An acidic protein surface with exposed hydrophobic side chains poses two problems at once: a binder must cover the nonpolar groups, and it must compensate the polar groups that lose water in the process. The target here, an acyl carrier protein from Actinomycetota, presented such a surface across its helices and adjoining loops.

Target sequence: MTPPTIDDIRRRIAAILDIPEERAASEVELGDLVADSFRLVEMAIQIQDDYDVMFGQQDVAQLRTVGDLAELVHSRLSP

Starting nanobody (VHH): EVQLQASGGGLVQPGGSLRLSCAASGITVGNYIMSWYRQAPGKQREVVATIINNGMTGYQDSVEGRFTISRDMAKNTVYLQMNSLKPEDTAVYFCNARRSRRNPEEYWGQGTQVTVSS

Modelled complex:
């Protein structure tokens, strides 16, 4: 019943991308980890499914890094 | 009742352009994973482009740079702009909406034929 922390979410992002956690530090840009637009979309779909969250277009406009994504997910977890 | 109405197909010459439309009712397109699929005769249905609820887009390699998926939230409509069309793009194109893998709510529109021929 403990909600996932931002660091839990960061580690899940690394797992979805099938990379070591060390490569998915919070400051790393998502574009540096995945260049293929279809893979980025699939990652986003899987994250929304994993955490049962939904983002809007305004939410993602400012995303750049792994940490940005993890914080966004965390902010949308159901109370 | 959820309905997805695909339109805009037709016959075009190679190098031509078409814009497909998928008008939705019963759902709000901004809350769904919206995709265009296509199926050529004798081939498996394949995803061509996806726009997800947050506005991110993805494309099959064979169409990236030529096709653009977009949506108009006010009209509750998803578009596929197809430029530089090739004979291999000939297929029936289908609009698809789905929610998530855990909640497998999924809807299909009827197909619209795109034919690229000299």
């Amino acid at each position: 019943m403990t909600p996932p922390t931002i660091d839990d979410i960061r580690r899940r992002i690394a797992a979805i991308l099938d990379i070591p956690e060390e490569r998915a530090a919070s400051e790393v840009e998502l574009g540096d980890l995945v260049a293929d637009s279809f893979r980025l979309v699939e990652m986003a779909i899987q994250i929304q499914d994993d955490y049962d969250v939904m983002f809007g277009q305004q939410d993602v406009a400012q995303l750049r890094t792994v940490g940005d994504l993890a914080e966004l997910v965390h902010s949308r977890l159901s109370p | 009742e959820v309905q997805l109405q695909a339109s805009g197909g037709g016959l075009v010459q190679p190098g031509g352009s078409l814009r497909l439309s998928c008008a939705a009712s019963g759902i709000t397109v901004g809350n769904y994973i919206m995709s265009w699929y296509r199926q050529a005769p004798g081939k498996q249905r394949e995803v061509v482009a996806t726009i997800i609820n947050n506005g991110m887009t993805g494309y099959q390699d064979s169409v990236e740079g030529r096709f653009t998926i977009s949506r108009d939230m006010a009209k509750n409509t998803v578009y596929l702009q197809m430029n530089s069309l090739k004979p291999e793009d000939t297929a029936v194109y289908f609009c698809n909406a789905r929610r998530s893998r855990r909640n497998p709510e999924e809807y299909w529109g009827q197909g619209t034929q795109v034919t690229v021929s000299s």

All structures and binding changes below were computational predictions, not observations. Numbering is sequential along each chain, rather than by an antibody scheme. Each variant was made from the parent sequence, meaning the best binder so far, and residues belong to the binder unless marked as the target's.

## Variant 1: N31F and I52F

Judged against the parent sequence, N31F with I52F greatly diminished predicted binding. N31 in CDR1 had only grazed target M54, while I52 in CDR2 had rested against target I45. The variant could not be placed reliably on the target. Either new ring may have been too bulky.

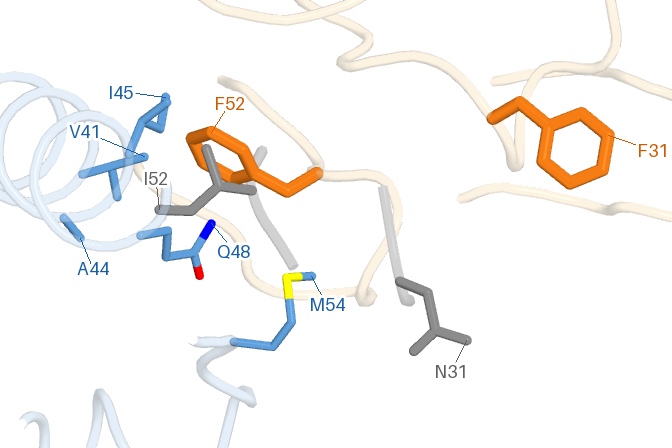
N31F and I52F near target I45 and M54, with old side chains gray, new ones orange and target residues blue. Each close-up shows one of several predicted models, with close polar atoms joined by dashes; the text goes by what most predictions agree on, which may be fewer bonds.

## Variant 2: T57A and R101I

Predicted binding after T57A and R101I was about unchanged. CDR2 position 57 stayed at the margin of the interface. In CDR3, position 101 exchanged its contacts with target D49, including a backbone hydrogen bond, for packing against target I45 and Q46, possibly an even trade. Neither mutation was kept.

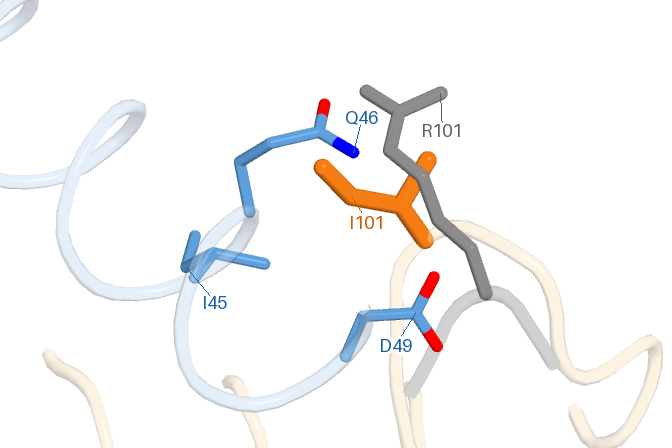
R101I beside target I45, Q46 and D49.

## Variant 3: N54D

With N54D installed, the nanobody was predicted to be a far superior binder. In CDR2, N54 had lain against target G56 and V60. D54 instead met target G56 and Q57, forming backbone-mediated hydrogen bonds with the latter. Elsewhere, Y59 gained a main-chain hydrogen bond to target F38.

Aspartate resembles asparagine in size, but its charged side chain is a stronger hydrogen-bond acceptor. That probably suited the backbone of this target loop, despite the acidic residues nearby. N54D was carried forward.

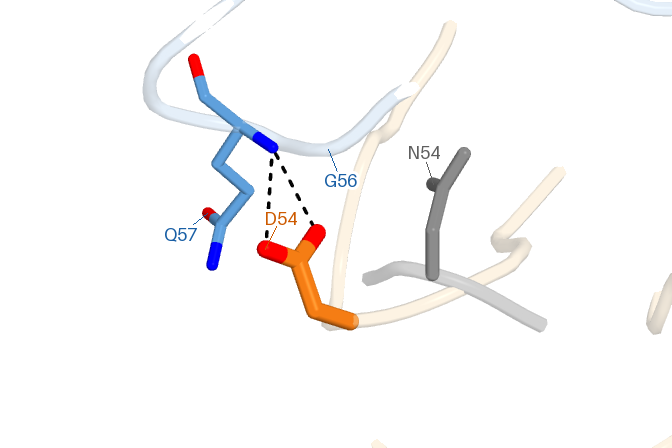
N54D beside target G56 and Q57, with the old binder laid onto the new pose.

## Variant 4: M56I and T57A

The variant carrying M56I and T57A was expected to bind more tightly than its parent. In CDR2, I56 kept methionine's contacts with target F55, G56, Q57 and V60 but gave up target V41, which I52 now reached. A57 remained peripheral, and R98 gained a salt bridge to target E42. The less flexible isoleucine may have fitted the loop better, although its effect was not isolated. Both mutations joined the parent sequence.

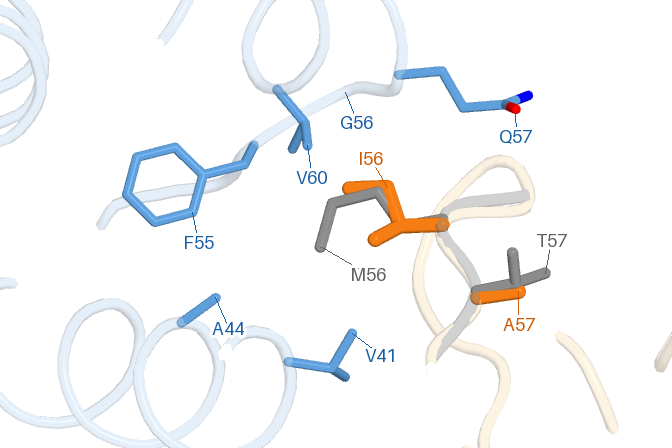
M56I and T57A near target V41, F55, G56, Q57 and V60.

## Variant 5: G58V and R98N

With G58V and R98N in place, computed binding fell sharply. V58 in CDR2 pressed against target S37, F38 and V41, which glycine had scarcely reached, while Y59, D61 and E64 lost hydrogen bonds to that region. N98 in CDR3 gave up the salt bridge to target E42. The valine may have wedged the surfaces apart, so that new packing came at the cost of polar contacts.

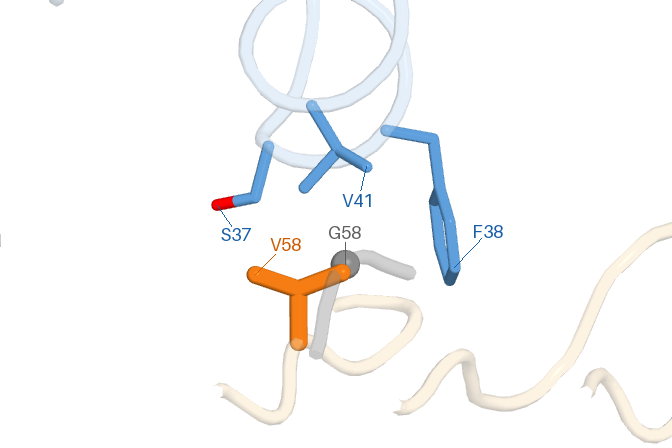
G58V beside target S37, F38 and V41.

## Variant 6: D54N

Relative to the parent sequence, the reversion D54N conferred much weaker predicted binding. The model no longer found a dependable pose. This supported the inference that aspartate anchored CDR2 at target Q57 in a way its neutral amide could not.

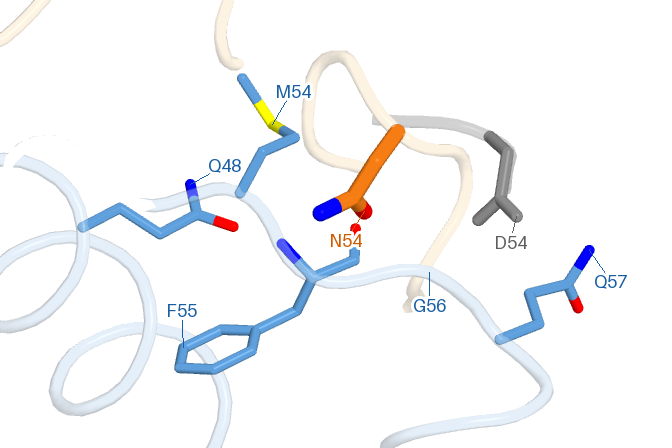
D54N near target F55, G56 and Q57, with the variant laid onto its parent's pose.

## Variant 7: D54S and G55L

Modelled binding after D54S and G55L was greatly reduced, and no trustworthy complex emerged. Serine removed the carboxylate facing target Q57, while leucine replaced a glycine that had only brushed that residue. Either could have unsettled CDR2.

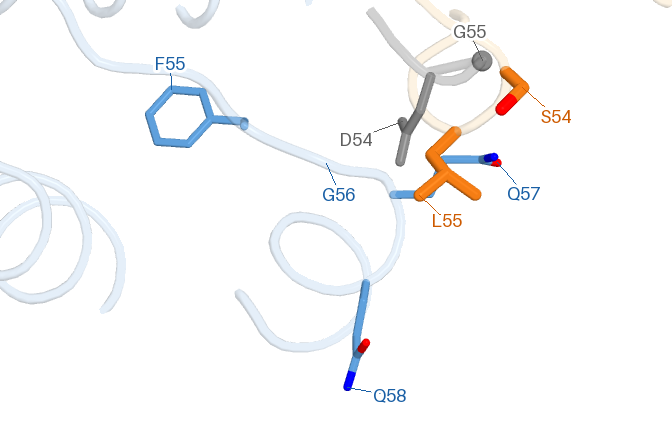
D54S and G55L near target G56, Q57 and Q58, with the variant laid onto its parent's pose.

## Variant 8: R98Q and R101I

With R98Q and R101I installed, the model predicted a roughly equivalent binder. Q98 lost the salt bridge to target E42, and I101 traded a backbone hydrogen bond to target D49 for contact with target I45. Either the new packing compensated, or the salt bridge was worth little, as is common when water competes. The parent sequence stood.

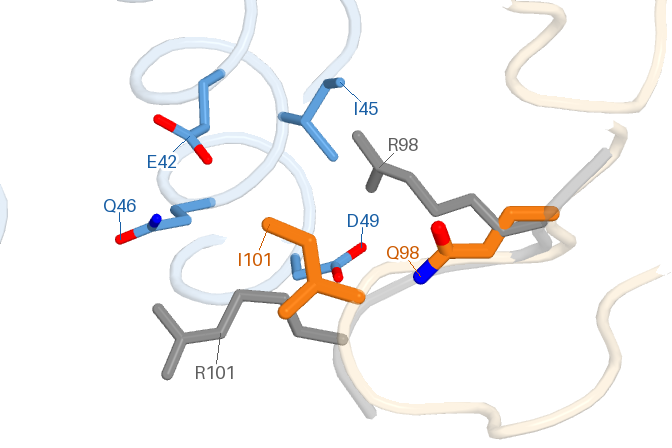
R98Q and R101I near target E42, I45, Q46 and D49.

## Variant 9: G55N

The G55N variant was expected to bind far more weakly than its parent, and its placement was uncertain. Glycine's glancing contact with target Q57 did not explain this. Because glycine adopts backbone angles that are costly for other residues, it may have been needed to shape the CDR2 turn.

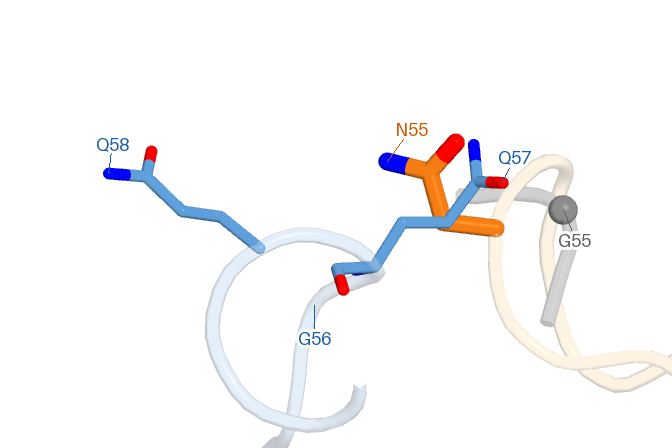
G55N near target G56, Q57 and Q58, with the variant laid onto its parent's pose.

## Variant 10: Y59T

With Y59T in place, predicted binding dropped steeply. Y59, at the end of CDR2, had made backbone hydrogen bonds with target S37 and F38, whereas T59 hardly touched them. D61 also came close to the like charge of target D36. The smaller, branched side chain probably changed how the backbone sat against the target.

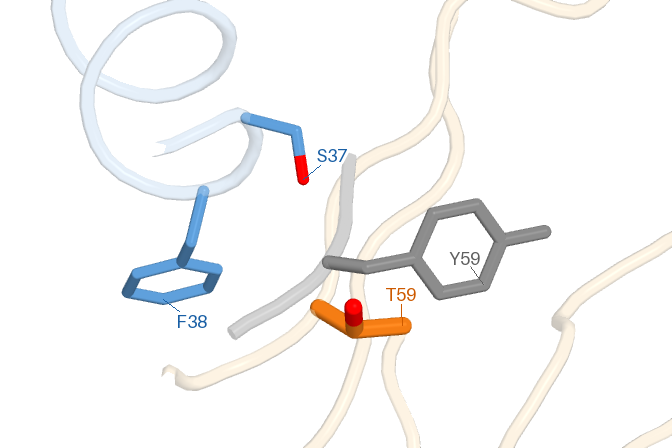
Y59T beside target S37 and F38.

## Variant 11: N53F

Compared with the parent sequence, N53F severely diminished computed binding. N53 in CDR2 had touched target M54 and hydrogen-bonded to target Q48 and the backbone of target F55. A phenyl ring is larger and can make neither bond, which may explain why no reliable pose was found.

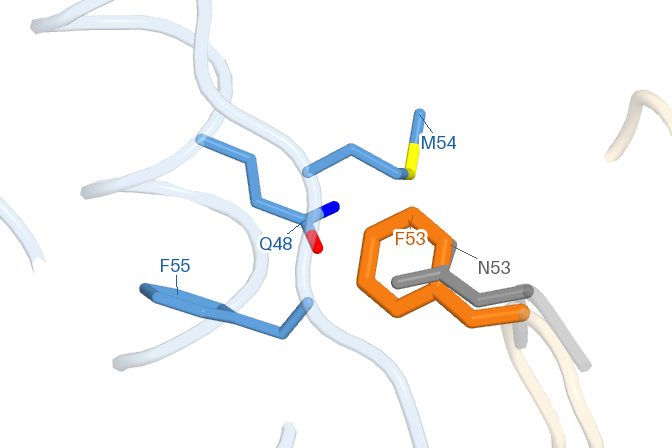
N53F near target Q48, M54 and F55, with the variant laid onto its parent's pose.

## Variant 12: I52F and Y59N

Predicted binding after I52F and Y59N was much reduced, with no convincing arrangement of the complex. I52 had covered target V41 and I45, and Y59 had bonded to target S37 and F38. Both variants containing F52 thus fared badly, hinting at limited room, though each carried a second mutation.

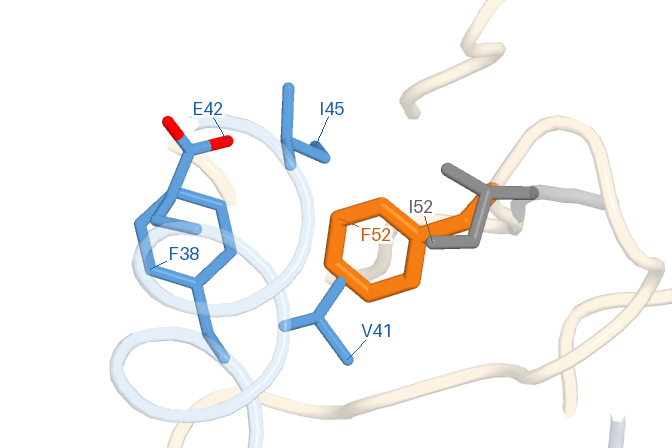
I52F near target V41 and I45, with the variant laid onto its parent's pose.

## Variant 13: R98A and R101I

Carrying R98A and R101I, the nanobody was modelled as about equal to its parent. The salt bridge to target E42 again disappeared, while I101 added packing against target I45 and this time kept the backbone bond to target D49. R98 appeared dispensable, at least alongside I101. Neither mutation was retained.

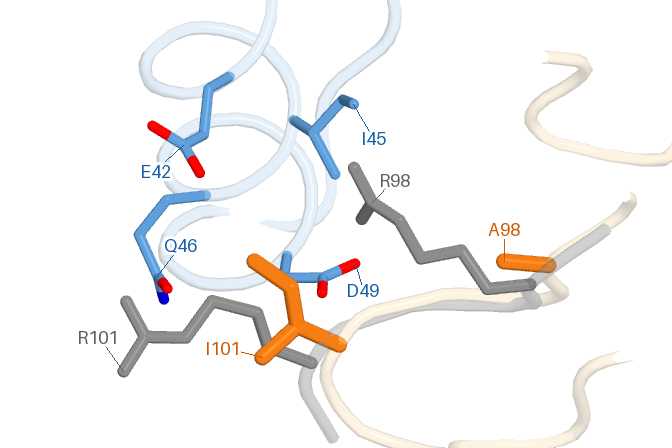
R98A and R101I near target E42, I45, Q46 and D49.

## Variant 14: Y59F and R98W

The variant with Y59F and R98W was expected to bind more weakly. F59 preserved the backbone bonds to target S37 and F38, suggesting that an aromatic ring sufficed to position them. W98 exchanged the salt bridge for contact with target I45. The cost could have come from that exchange or from the missing tyrosine hydroxyl.

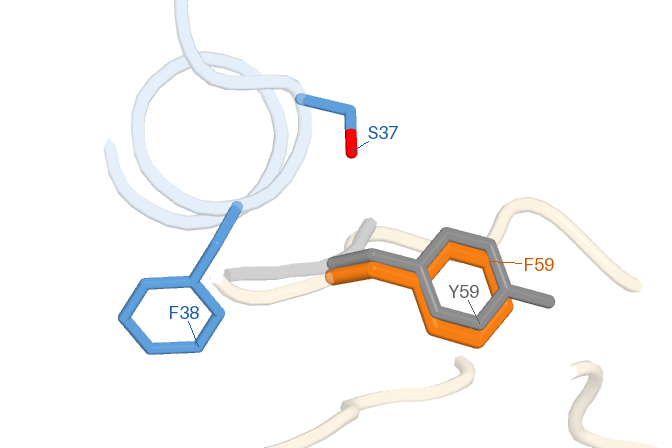
Y59F beside target S37 and F38.

## Variant 15: Y59W and R101F

With Y59W and R101F in place, computed binding fell. W59 also preserved the backbone bonds, and F101 added contact with target I45, but framework E64 lost its hydrogen bond to target S37. The larger ring at 59 may have disturbed that edge, although the two mutations were not separated.

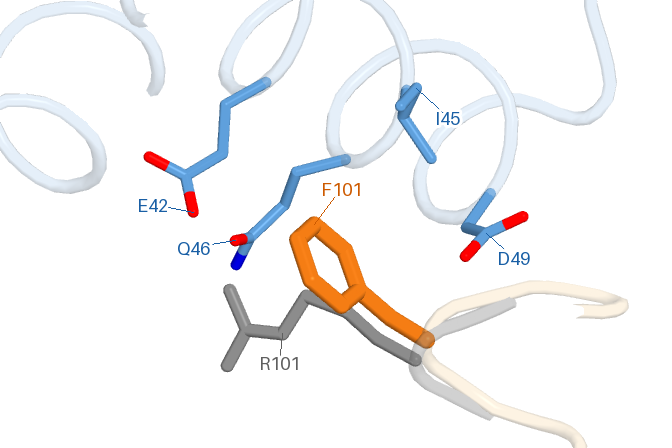
R101F near target I45, Q46 and D49.

## Variant 16: R101T and N103I

Judged against the parent sequence, R101T with N103I improved predicted binding. T101 kept arginine's contacts and added hydrogen bonds to target Q46 and D49, plausibly because its hydroxyl could both donate and accept at short reach. The gain came despite D61 approaching target D36. CDR3 position 103 made no stable contact before or after, though an indirect contribution remained possible. Both mutations were carried forward.

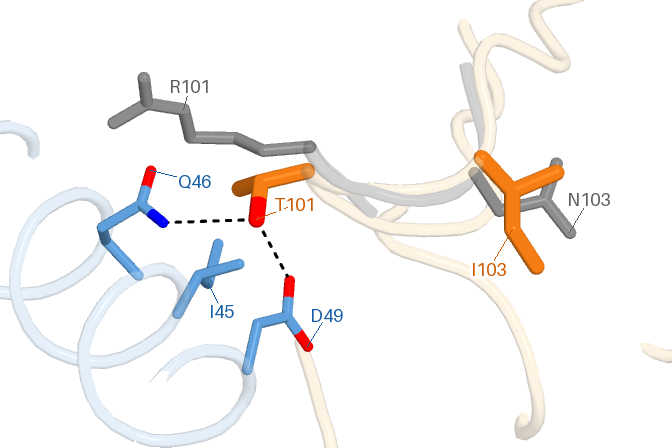
R101T and N103I with target I45, Q46 and D49.

## Variant 17: D54M

Modelled binding after D54M was sharply reduced. The new methionine lay against target Q48, F55 and V60 but lacked aspartate's hydrogen bonds to target Q57. I52 and I56 also lost some packing. Nonpolar contact apparently could not replace the polar anchor, even with a new bond from R71 to target Q57.

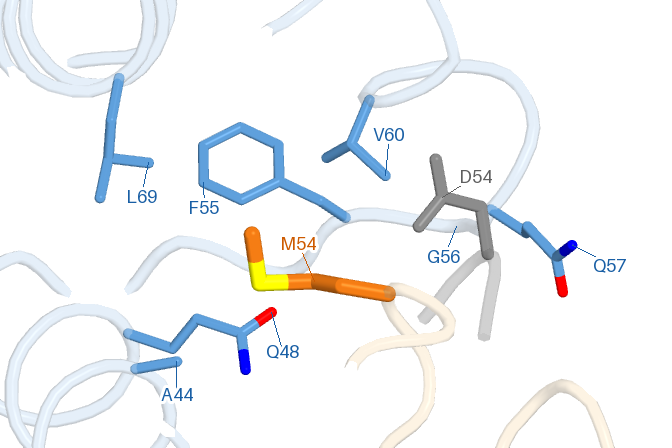
D54M near target Q48, F55, Q57 and V60, with the old binder laid onto the new pose.

## Variant 18: G55S and R102Y

With G55S and R102Y installed, the prediction was a far inferior binder with no settled pose. R102 in CDR3 had leaned on target D49 and hydrogen-bonded to its backbone. Losing that arginine may have mattered, but so may losing G55, whose every replacement had accompanied a large predicted loss.

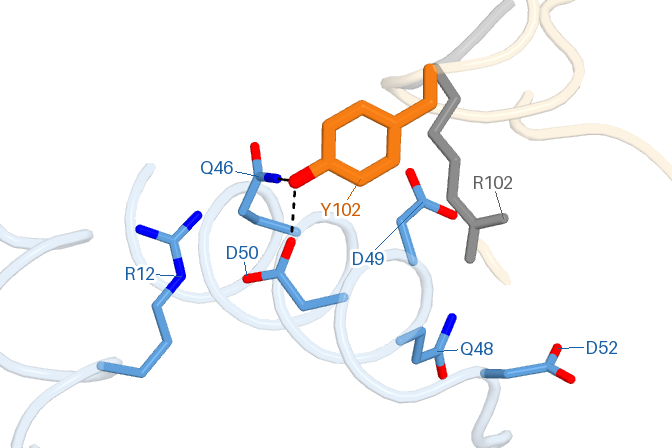
R102Y near target D49, D50 and D52.

## Variant 19: D54S and Y59L

The variant with D54S and Y59L was expected to bind much more weakly. S54 touched target F55, G56 and V60 without bonding to target Q57. L59 kept the backbone bond to target S37 but lost that to target F38. Both ends of the CDR2 contact seemed to have loosened.

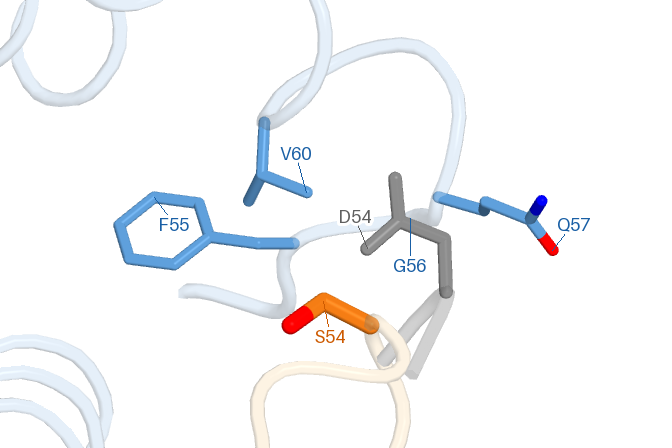
D54S near target F55, G56, Q57 and V60, with the old binder laid onto the new pose.

## What the predictions favored

The best design was variant 16, which carried N54D, M56I, T57A, R101T and N103I and was predicted to bind far better than the starting nanobody.

Final sequence: EVQLQASGGGLVQPGGSLRLSCAASGITVGNYIMSWYRQAPGKQREVVATIINDGIAGYQDSVEGRFTISRDMAKNTVYLQMNSLKPEDTAVYFCNARRSTRIPEEYWGQGTQVTVSS

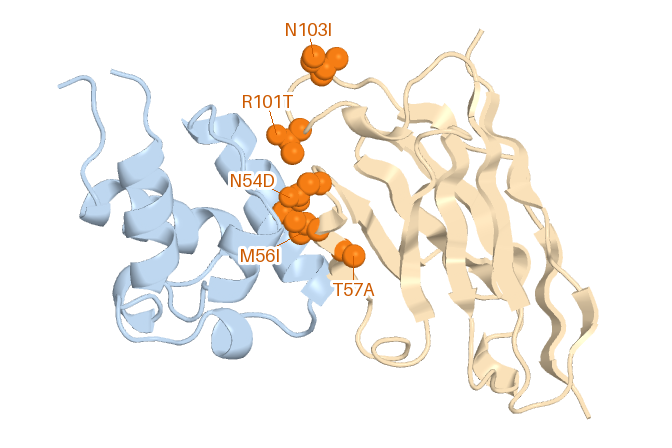
The final complex, with the target pale blue, the binder pale orange and side chains that differ from the start as orange spheres.

The predictions favored a binder whose CDR2 matched the target's backbone with hydrogen bonds. That meant aspartate at 54 for target Q57, asparagine at 53 for target Q48 and F55, and glycine at 55, probably for the turn. At 59, only aromatic residues kept both backbone bonds to target S37 and F38, and designs with tyrosine fared best.

Around these anchors, compact side chains covered the nonpolar surface: I33 and I52 on target I45, V47 and T50 on target F38, and I56 on target F55 and V60. In CDR3, the favored design offered a small hydroxyl residue at 101 to target Q46 and D49, with R102 alongside, whereas the R98 salt bridge appeared negotiable.

The predictions most clearly disfavored replacing D54 or G55, putting phenylalanine at 53, or giving up the ring at 59. Extra bulk at 52 or 58 also looked unfavorable, though that evidence came only from paired mutations.